# Reading a minibinder interface with a BrnT family toxin

The target is a BrnT family toxin from Pseudomonadota.

Target sequence: MEITFDPAKDATNKRKHGCSLADAARFDWDTLIYEVDSRFDYGETRYRGLGYIGDRLHQVGFTFEGEAFRAISLRKANRREVRAYEQGNAST

Starting binder sequence: QNYDHLNLDEALRARDQAVRDFKEVQARYEKAQREDKGGSLKHEIDDLEEERAFLFVEYQKIMQRLKKLLAQ

Computed backbone of the complex, before any changes:
């Protein structure tokens, strides 16, 4: 079980968001929540997740290729996403 | 799950079990996709997709525990 990415997508992600798709390996996986991304028919199942890398919440777009987690996009979460994440995790 | 209480042997066994579980679910997912006729297995495929993603996350949690144990 490994983390992979397309080098062209990684270059785009770095340009747009200032972080590498390789950084998905640094997720605190205990904090990751995700759902199926059904906004489009991608021809494959895609997920959107929110989780911490270090002390910053990040949004990750991903899919599976065989046994590999393929990162598609990665960026710092915006304020609305942080609030939604905190509300979803406020249950104790 | 929370894996913070596992010792090294327990964490290694949990890792090996998580790998087996992921491979089994992946195989069931691939089989269901091949046999799906006009969406007849949509609910099974959806359930397997969720289970696969869940197991991957559990595997990564176990690997983080192992990393912490091996750093001691």
């Amino acid at each position: 079980m490994e983390i992979t990415f397309d080098p062209a997508k990684d270059a785009t992600n770095k340009r747009k968001h200032g972080c590498s798709l390789a950084d998905a390996a640094r997720f605190d996986w205990d904090t990751l929540i995700y759902e199926v991304d059904s906004r489009f028919d991608y021809g494959e199942t895609r997920y959107r997740g929110l989780g911490y890398i270090g002390d910053r919440l990040h949004q990750v777009g991903f899919t599976f290729e065989g046994e590999a987690f393929r990162a598609i996009s990665l960026r710092k979460a915006n304020r609305r996403e942080v609030r939604a994440y905190e509300q979803g995790n406020a249950s104790t | 799950q929370n894996y913070d209480h596992l010792n090294l042997d327990e964490a290694l066994r949990a890792r090996d079990q998580a790998v087996r579980d992921f491979k089994e679910v992946q195989a069931r997912y691939e089989k269901a996709q091949r046999e799906d006729k006009g969406g007849s297995l949509k609910h099974e495929i959806d359930d397997l997709e969720e289970e696969r993603a869940f197991l991957f996350v559990e595997y990564q949690k176990i690997m983080q525990r192992l990393k912490k144990l091996l750093a001691q």

All structures and outcomes here are computed predictions, and real binding may differ.

## Positions along the binder's helices

Binder K23, on helix 1, rests against target E67, while E50, on helix 2, grazes target Y34 and Y47. What happens with K to T at position 23 and E to G at position 50?

Prediction: Predicted affinity falls sharply, and no reliable binding pose emerges. Threonine and glycine both favor helices less than the residues they replace, which may contribute. The starting design remains the running best.

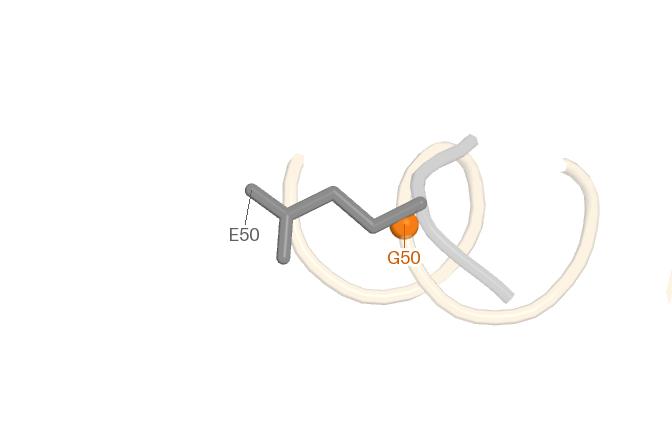
E to G at binder position 50, with no target residue near enough to draw; close-ups show old side chains gray, new ones orange and target residues blue. In every panel, a dashed line is a polar contact in that particular model; a bond that most other predictions lack is treated as absent in the text.

Binder Y29 has no stable target contact, and V57 lies against target Y34. What follows from Y to S at position 29 and V to R at position 57?

Prediction: Predicted affinity is about unchanged, and the running best stays. The binder sits differently, with S29 brushing target R83. Its R57 forms a salt bridge with target D28, meets Y52 and D55, and hydrogen-bonds to the G54 backbone, so an alternative arrangement may compensate for the original.

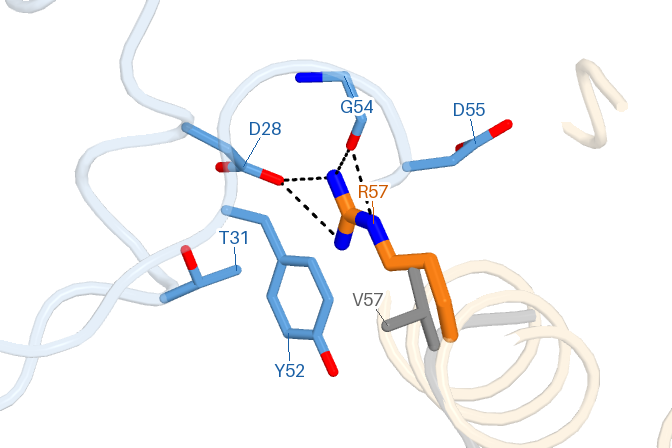
V to R at position 57, with the old binder overlaid on the new pose near target D28, T31, Y52, G54 and D55.

Binder D9 makes no lasting contact, whereas Q60 leans on target W29. How do D to E at position 9 and Q to R at position 60 fare?

Prediction: The pair is predicted to impair binding greatly and is dropped. The binder cannot be placed reliably; a long, charged arginine may fit poorly beside the tryptophan.

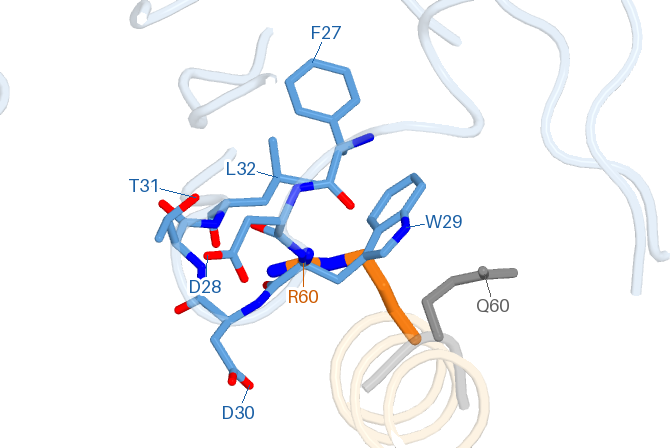
Q to R at position 60, overlaid on the earlier pose near target F27, W29 and L32.

Binder F22 touches target M1, F64 and E67, and F56 nestles among target M1, W29, F64 and F69. What about F to R at position 22 with F to Y at position 56?

Prediction: The predicted effect is strongly negative, leaving no dependable pose, and neither change is kept. Burying a charge or a hydroxyl in this largely nonpolar patch is probably costly.

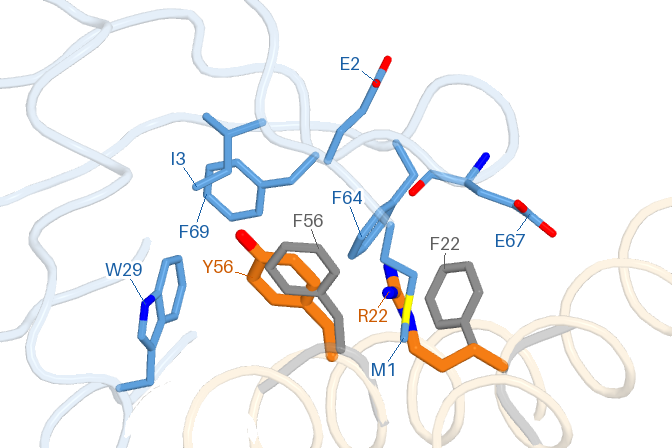
F to R at position 22 and F to Y at position 56, overlaid on the earlier pose near target M1, W29, F64 and F69.

Binder E50 skims target Y34 and Y47, while K61 lies along target W29 and D30. What do E to I at position 50 and K to F at position 61 do?

Prediction: Predicted affinity falls steeply, so the running best stands. The pose is uncertain, but phenylalanine removes a positive charge that may suit target D30.

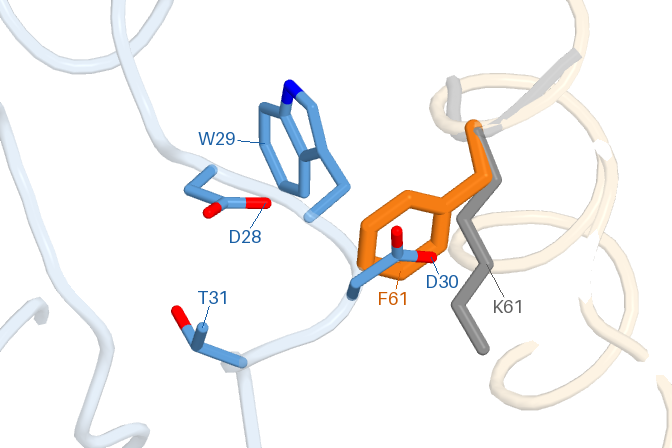
K to F at position 61, overlaid on the earlier pose near target W29 and D30.

The backbone of binder F54 hydrogen-bonds to target Y34, and K61 contacts target W29 and D30. How does a variant with F to W at position 54 and K to S at position 61 compare?

Prediction: It is predicted to impair binding severely, yields no clear pose and is set aside. Tryptophan may be too bulky, or serine too short to replace lysine's contacts.

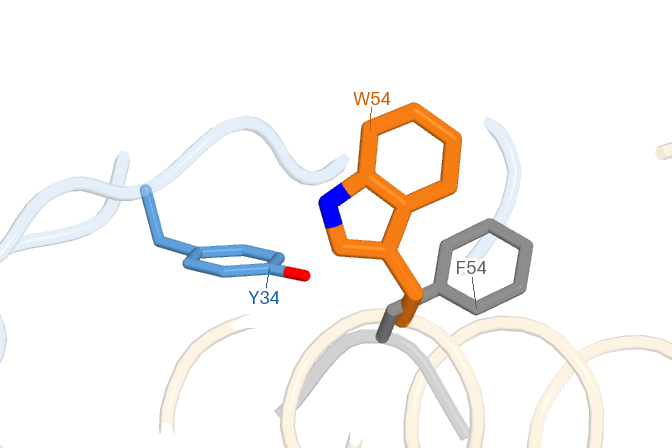
F to W at position 54, overlaid on the earlier pose near target Y34.

Binder E49 hydrogen-bonds to target T45 and, through its backbone, to Y47; binder F56 meets target M1, W29, F64 and F69. What comes of E to Y at position 49 and F to M at position 56?

Prediction: A large negative effect is predicted, and the variant is discarded without a trustworthy pose. Losing either glutamate's hydrogen bond or phenylalanine's flat ring could explain it.

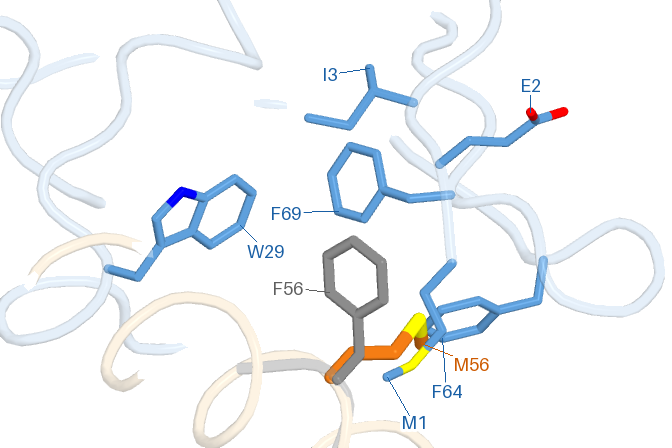
F to M at position 56, overlaid on the earlier pose near target M1, W29, F64 and F69.

Binder F22 and F56 both press on target M1 and F64. What if the changes are F to L at position 22 and F to V at position 56?

Prediction: Predicted affinity falls far below that of the running best, which stays. No convincing pose forms, suggesting that the patch needs size or aromatic shape as well as nonpolar character.

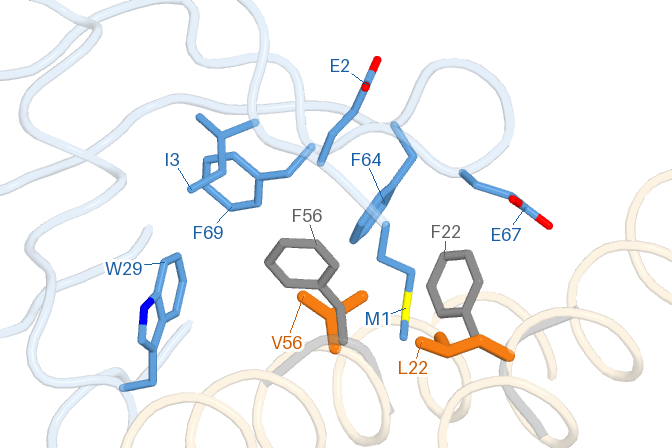
F to L at position 22 and F to V at position 56, overlaid on the earlier pose near target M1, F64 and F69.

Binder V19 just reaches target M1, and Q60 sits against target W29. What is the effect of V to I at position 19 with Q to R at position 60?

Prediction: The predicted effect is heavily negative, the placement is unresolved, and neither change carries forward. Both variants containing R60 fare poorly, which casts suspicion on arginine without isolating it.

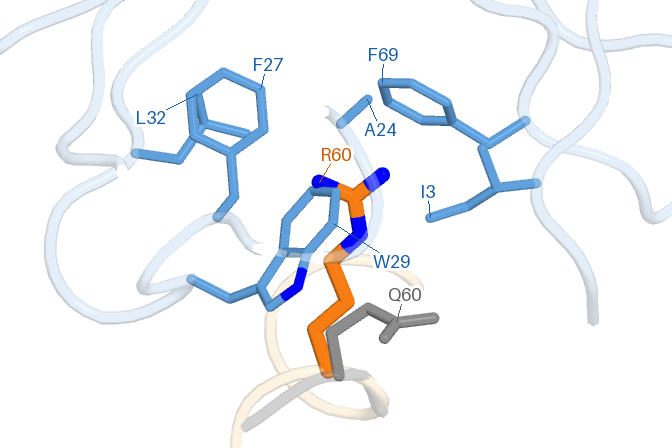
Q to R at position 60, overlaid on the earlier pose near target I3, F27, W29 and F69.

Binder E49 bonds with target T45 and Y47, while K61 adjoins target W29 and D30. Where do E to S at position 49 and K to H at position 61 lead?

Prediction: They are predicted to impair binding markedly, so the starting design is still the running best. No firm pose appears; the shorter side chains may fail to reach their partners.

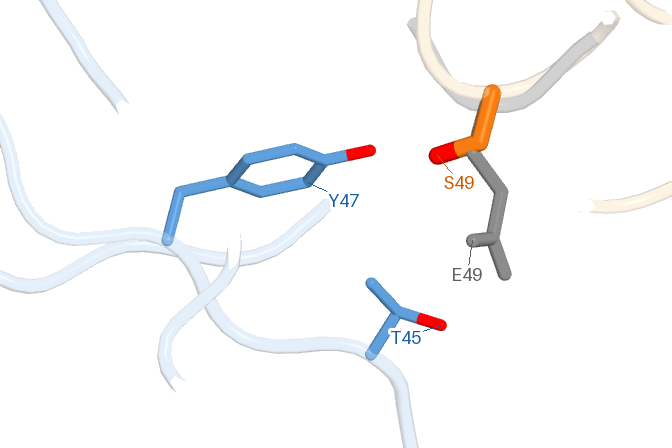
E to S at position 49, overlaid on the earlier pose near target T45 and Y47.

## Around target E67, M1 and W29

Binder K23 rests on target E67, and E50 lightly touches target Y34 and Y47. What results from K to R at position 23 and E to A at position 50?

Prediction: Predicted affinity rises sharply, and this variant becomes the running best. R23 forms a salt bridge with target E67, while A50 grazes target Y47. Binder F56 gains target E2 and I3, F22 loses target F64, and Q64 trades its hydrogen bond to the target F27 backbone for one to D28. The salt bridge may help, as may a small, uncharged residue at position 50 that, unlike glycine, supports the helix.

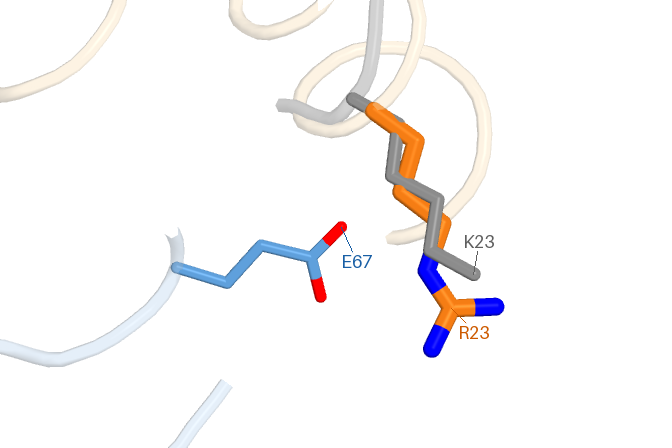
K to R at position 23, beside target E67.

Binder Y59 lies against target M1, and Q60 against target W29. How do Y to F at position 59 and Q to M at position 60 play out?

Prediction: The predicted effect is strongly negative, and the running best holds. With no reliable pose the cause is unclear, though both changes remove polar groups that may matter.

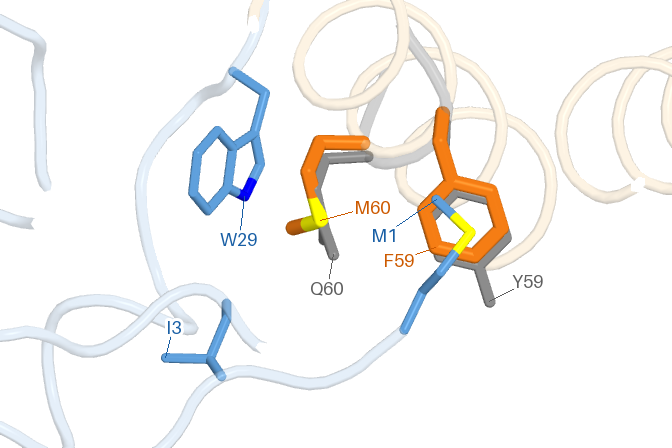
Y to F at position 59 and Q to M at position 60, overlaid on the earlier pose near target M1, I3 and W29.

Binder V19 brushes target M1, and K61 meets target W29 and D30. What happens with V to I at position 19 and K to R at position 61?

Prediction: Predicted affinity falls a long way, with no settled pose, and the pair is dropped. Arginine retains the positive charge, so side-chain shape may matter here.

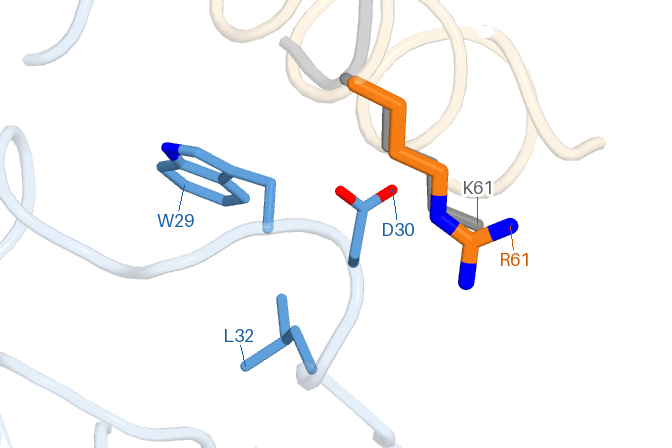
K to R at position 61, overlaid on the earlier pose near target W29, D30 and L32.

## The edges of the interface

Binder D4, in a loop, sits near the similarly charged target D30, while V19 skims target M1. What do D to N at position 4 and V to I at position 19 bring?

Prediction: They are predicted to improve binding, and both join the running best. N4 hydrogen-bonds to target D30, I19 still only skims target M1, and F56 loses target E2. Relief of charge repulsion is the likeliest reason, though it is not isolated. I19 appears tolerable, pointing to R61 as the previous variant's problem.

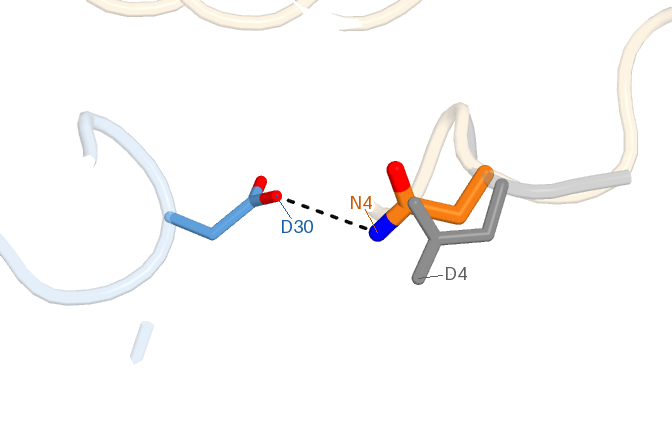
D to N at position 4, beside target D30.

In the running best, F54 only grazes target Y34, and Y59 leans on target M1. What about F to V at position 54 with Y to L at position 59?

Prediction: Predicted affinity falls steeply, and neither change is kept. L59 still meets target M1, but V54 has no stable contact. Binder Q26 and Q64 stop packing against target G66 and D28, respectively, so the smaller side chains may alter how the binder sits.

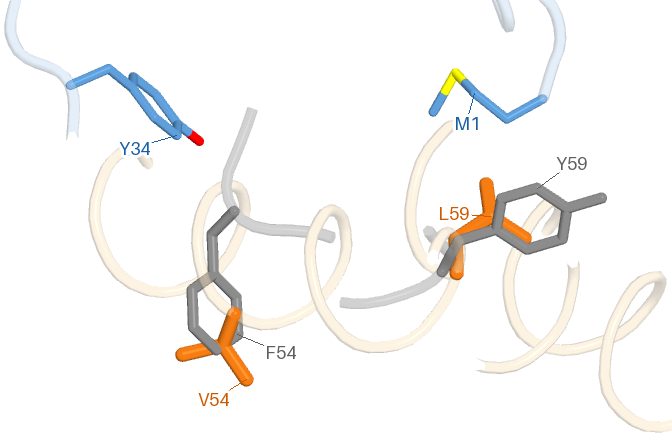
F to V at position 54 and Y to L at position 59, with target M1 and Y34.

Binder R23 forms a salt bridge with target E67. Binder Q64 rests on target D28 and hydrogen-bonds to D28, D30 and the W29 backbone. What follows from R to A at position 23 and Q to R at position 64?

Prediction: The variant is predicted to impair binding greatly and is set aside. R64 forms salt bridges with target D28 and D30, and binder F22 and F56 regain target F64 and W29, respectively. However, A23 hardly reaches target E67, and the hydrogen bonds to the target W29 backbone and from binder N4 disappear. These losses may outweigh the gains.

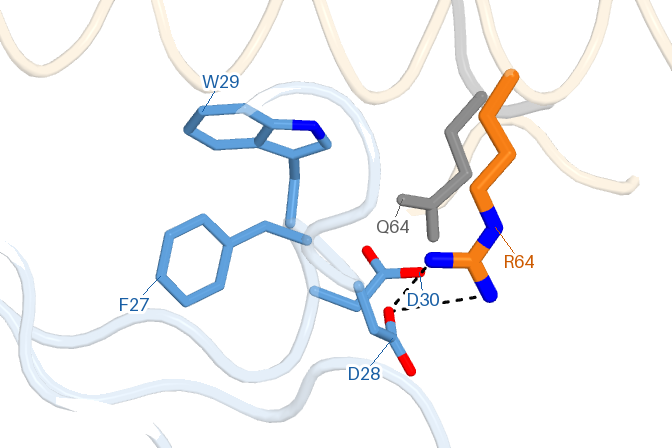
Q to R at position 64, with target F27, D28, W29 and D30.

With binder R23 still paired to target E67, and Q64 bonded to target D28, W29 and D30, how do R to N at position 23 and Q to V at position 64 fare?

Prediction: The predicted effect is large and negative, leaving the running best in place. N23 merely brushes target E67, V64 does the same at target W29, and N4 loses its bond to target D30. Binder I19 and F56 gain packing against target M1 and W29, respectively, apparently too little to replace the polar contacts.

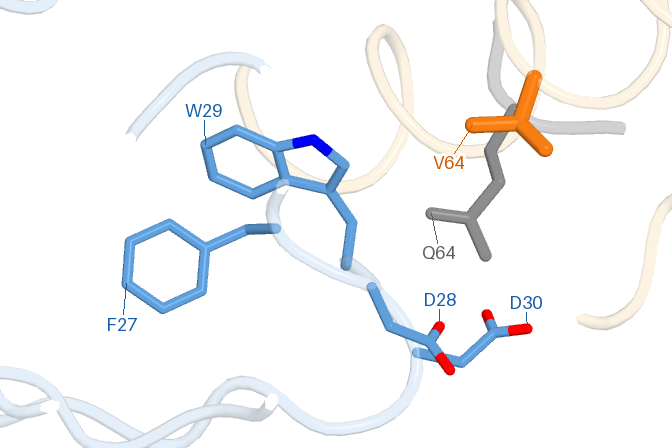
Q to V at position 64, with target F27, D28, W29 and D30.

Binder R23 pairs with target E67, while D46, on helix 2, has no persistent target contact. What comes of R to K at position 23 and D to Q at position 46?

Prediction: Predicted affinity rises, and both changes enter the running best. K23 keeps the salt bridge, Q46 makes no stable contact, and F56 regains target E2. The contacts do not clearly explain the gain, although removing a negative charge may help against this acidic surface.

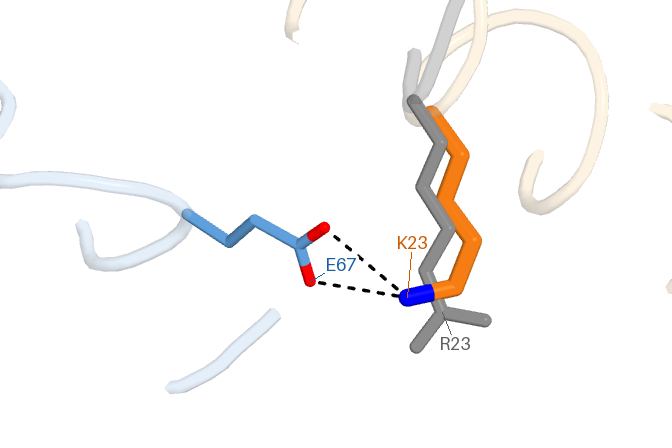
R to K at position 23, beside target E67.

## What this target wants from a binder

The overall best design is: QNYNHLNLDEALRARDQAIRDFKEVQARYEKAQREDKGGSLKHEIQDLEAERAFLFVEYQKIMQRLKKLLAQ

Its predicted binding is far better than the starting design's. It carries D to N at position 4, V to I at position 19, D to Q at position 46 and E to A at position 50.

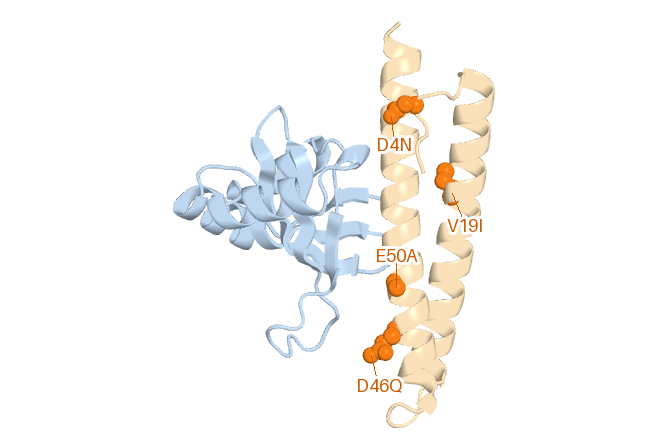
The final complex, with the target pale blue, the binder pale orange and side chains that differ from the start as orange spheres.

The predictions favor an aromatic center, with binder F22, F56 and Y59 around target M1, and F56 also reaching target I3, F64 and F69. Binder A53, F54 and V57 meet target Y34, while E49 hydrogen-bonds to target T45 and Y47, with a small alanine next to it at position 50.

At the edges, they favor lysine or arginine at position 23 facing target E67, binder Q60 and K61 against target W29, and neutral amides at positions 4 and 64 bonding to the target's D28 to D30 stretch.

They argue against shrinking the aromatic residues or making the central phenylalanines polar, placing an acid near target D30, and using arginine at binder positions 60, 61 or 64. Because the changes come in pairs, each single-position preference remains an inference.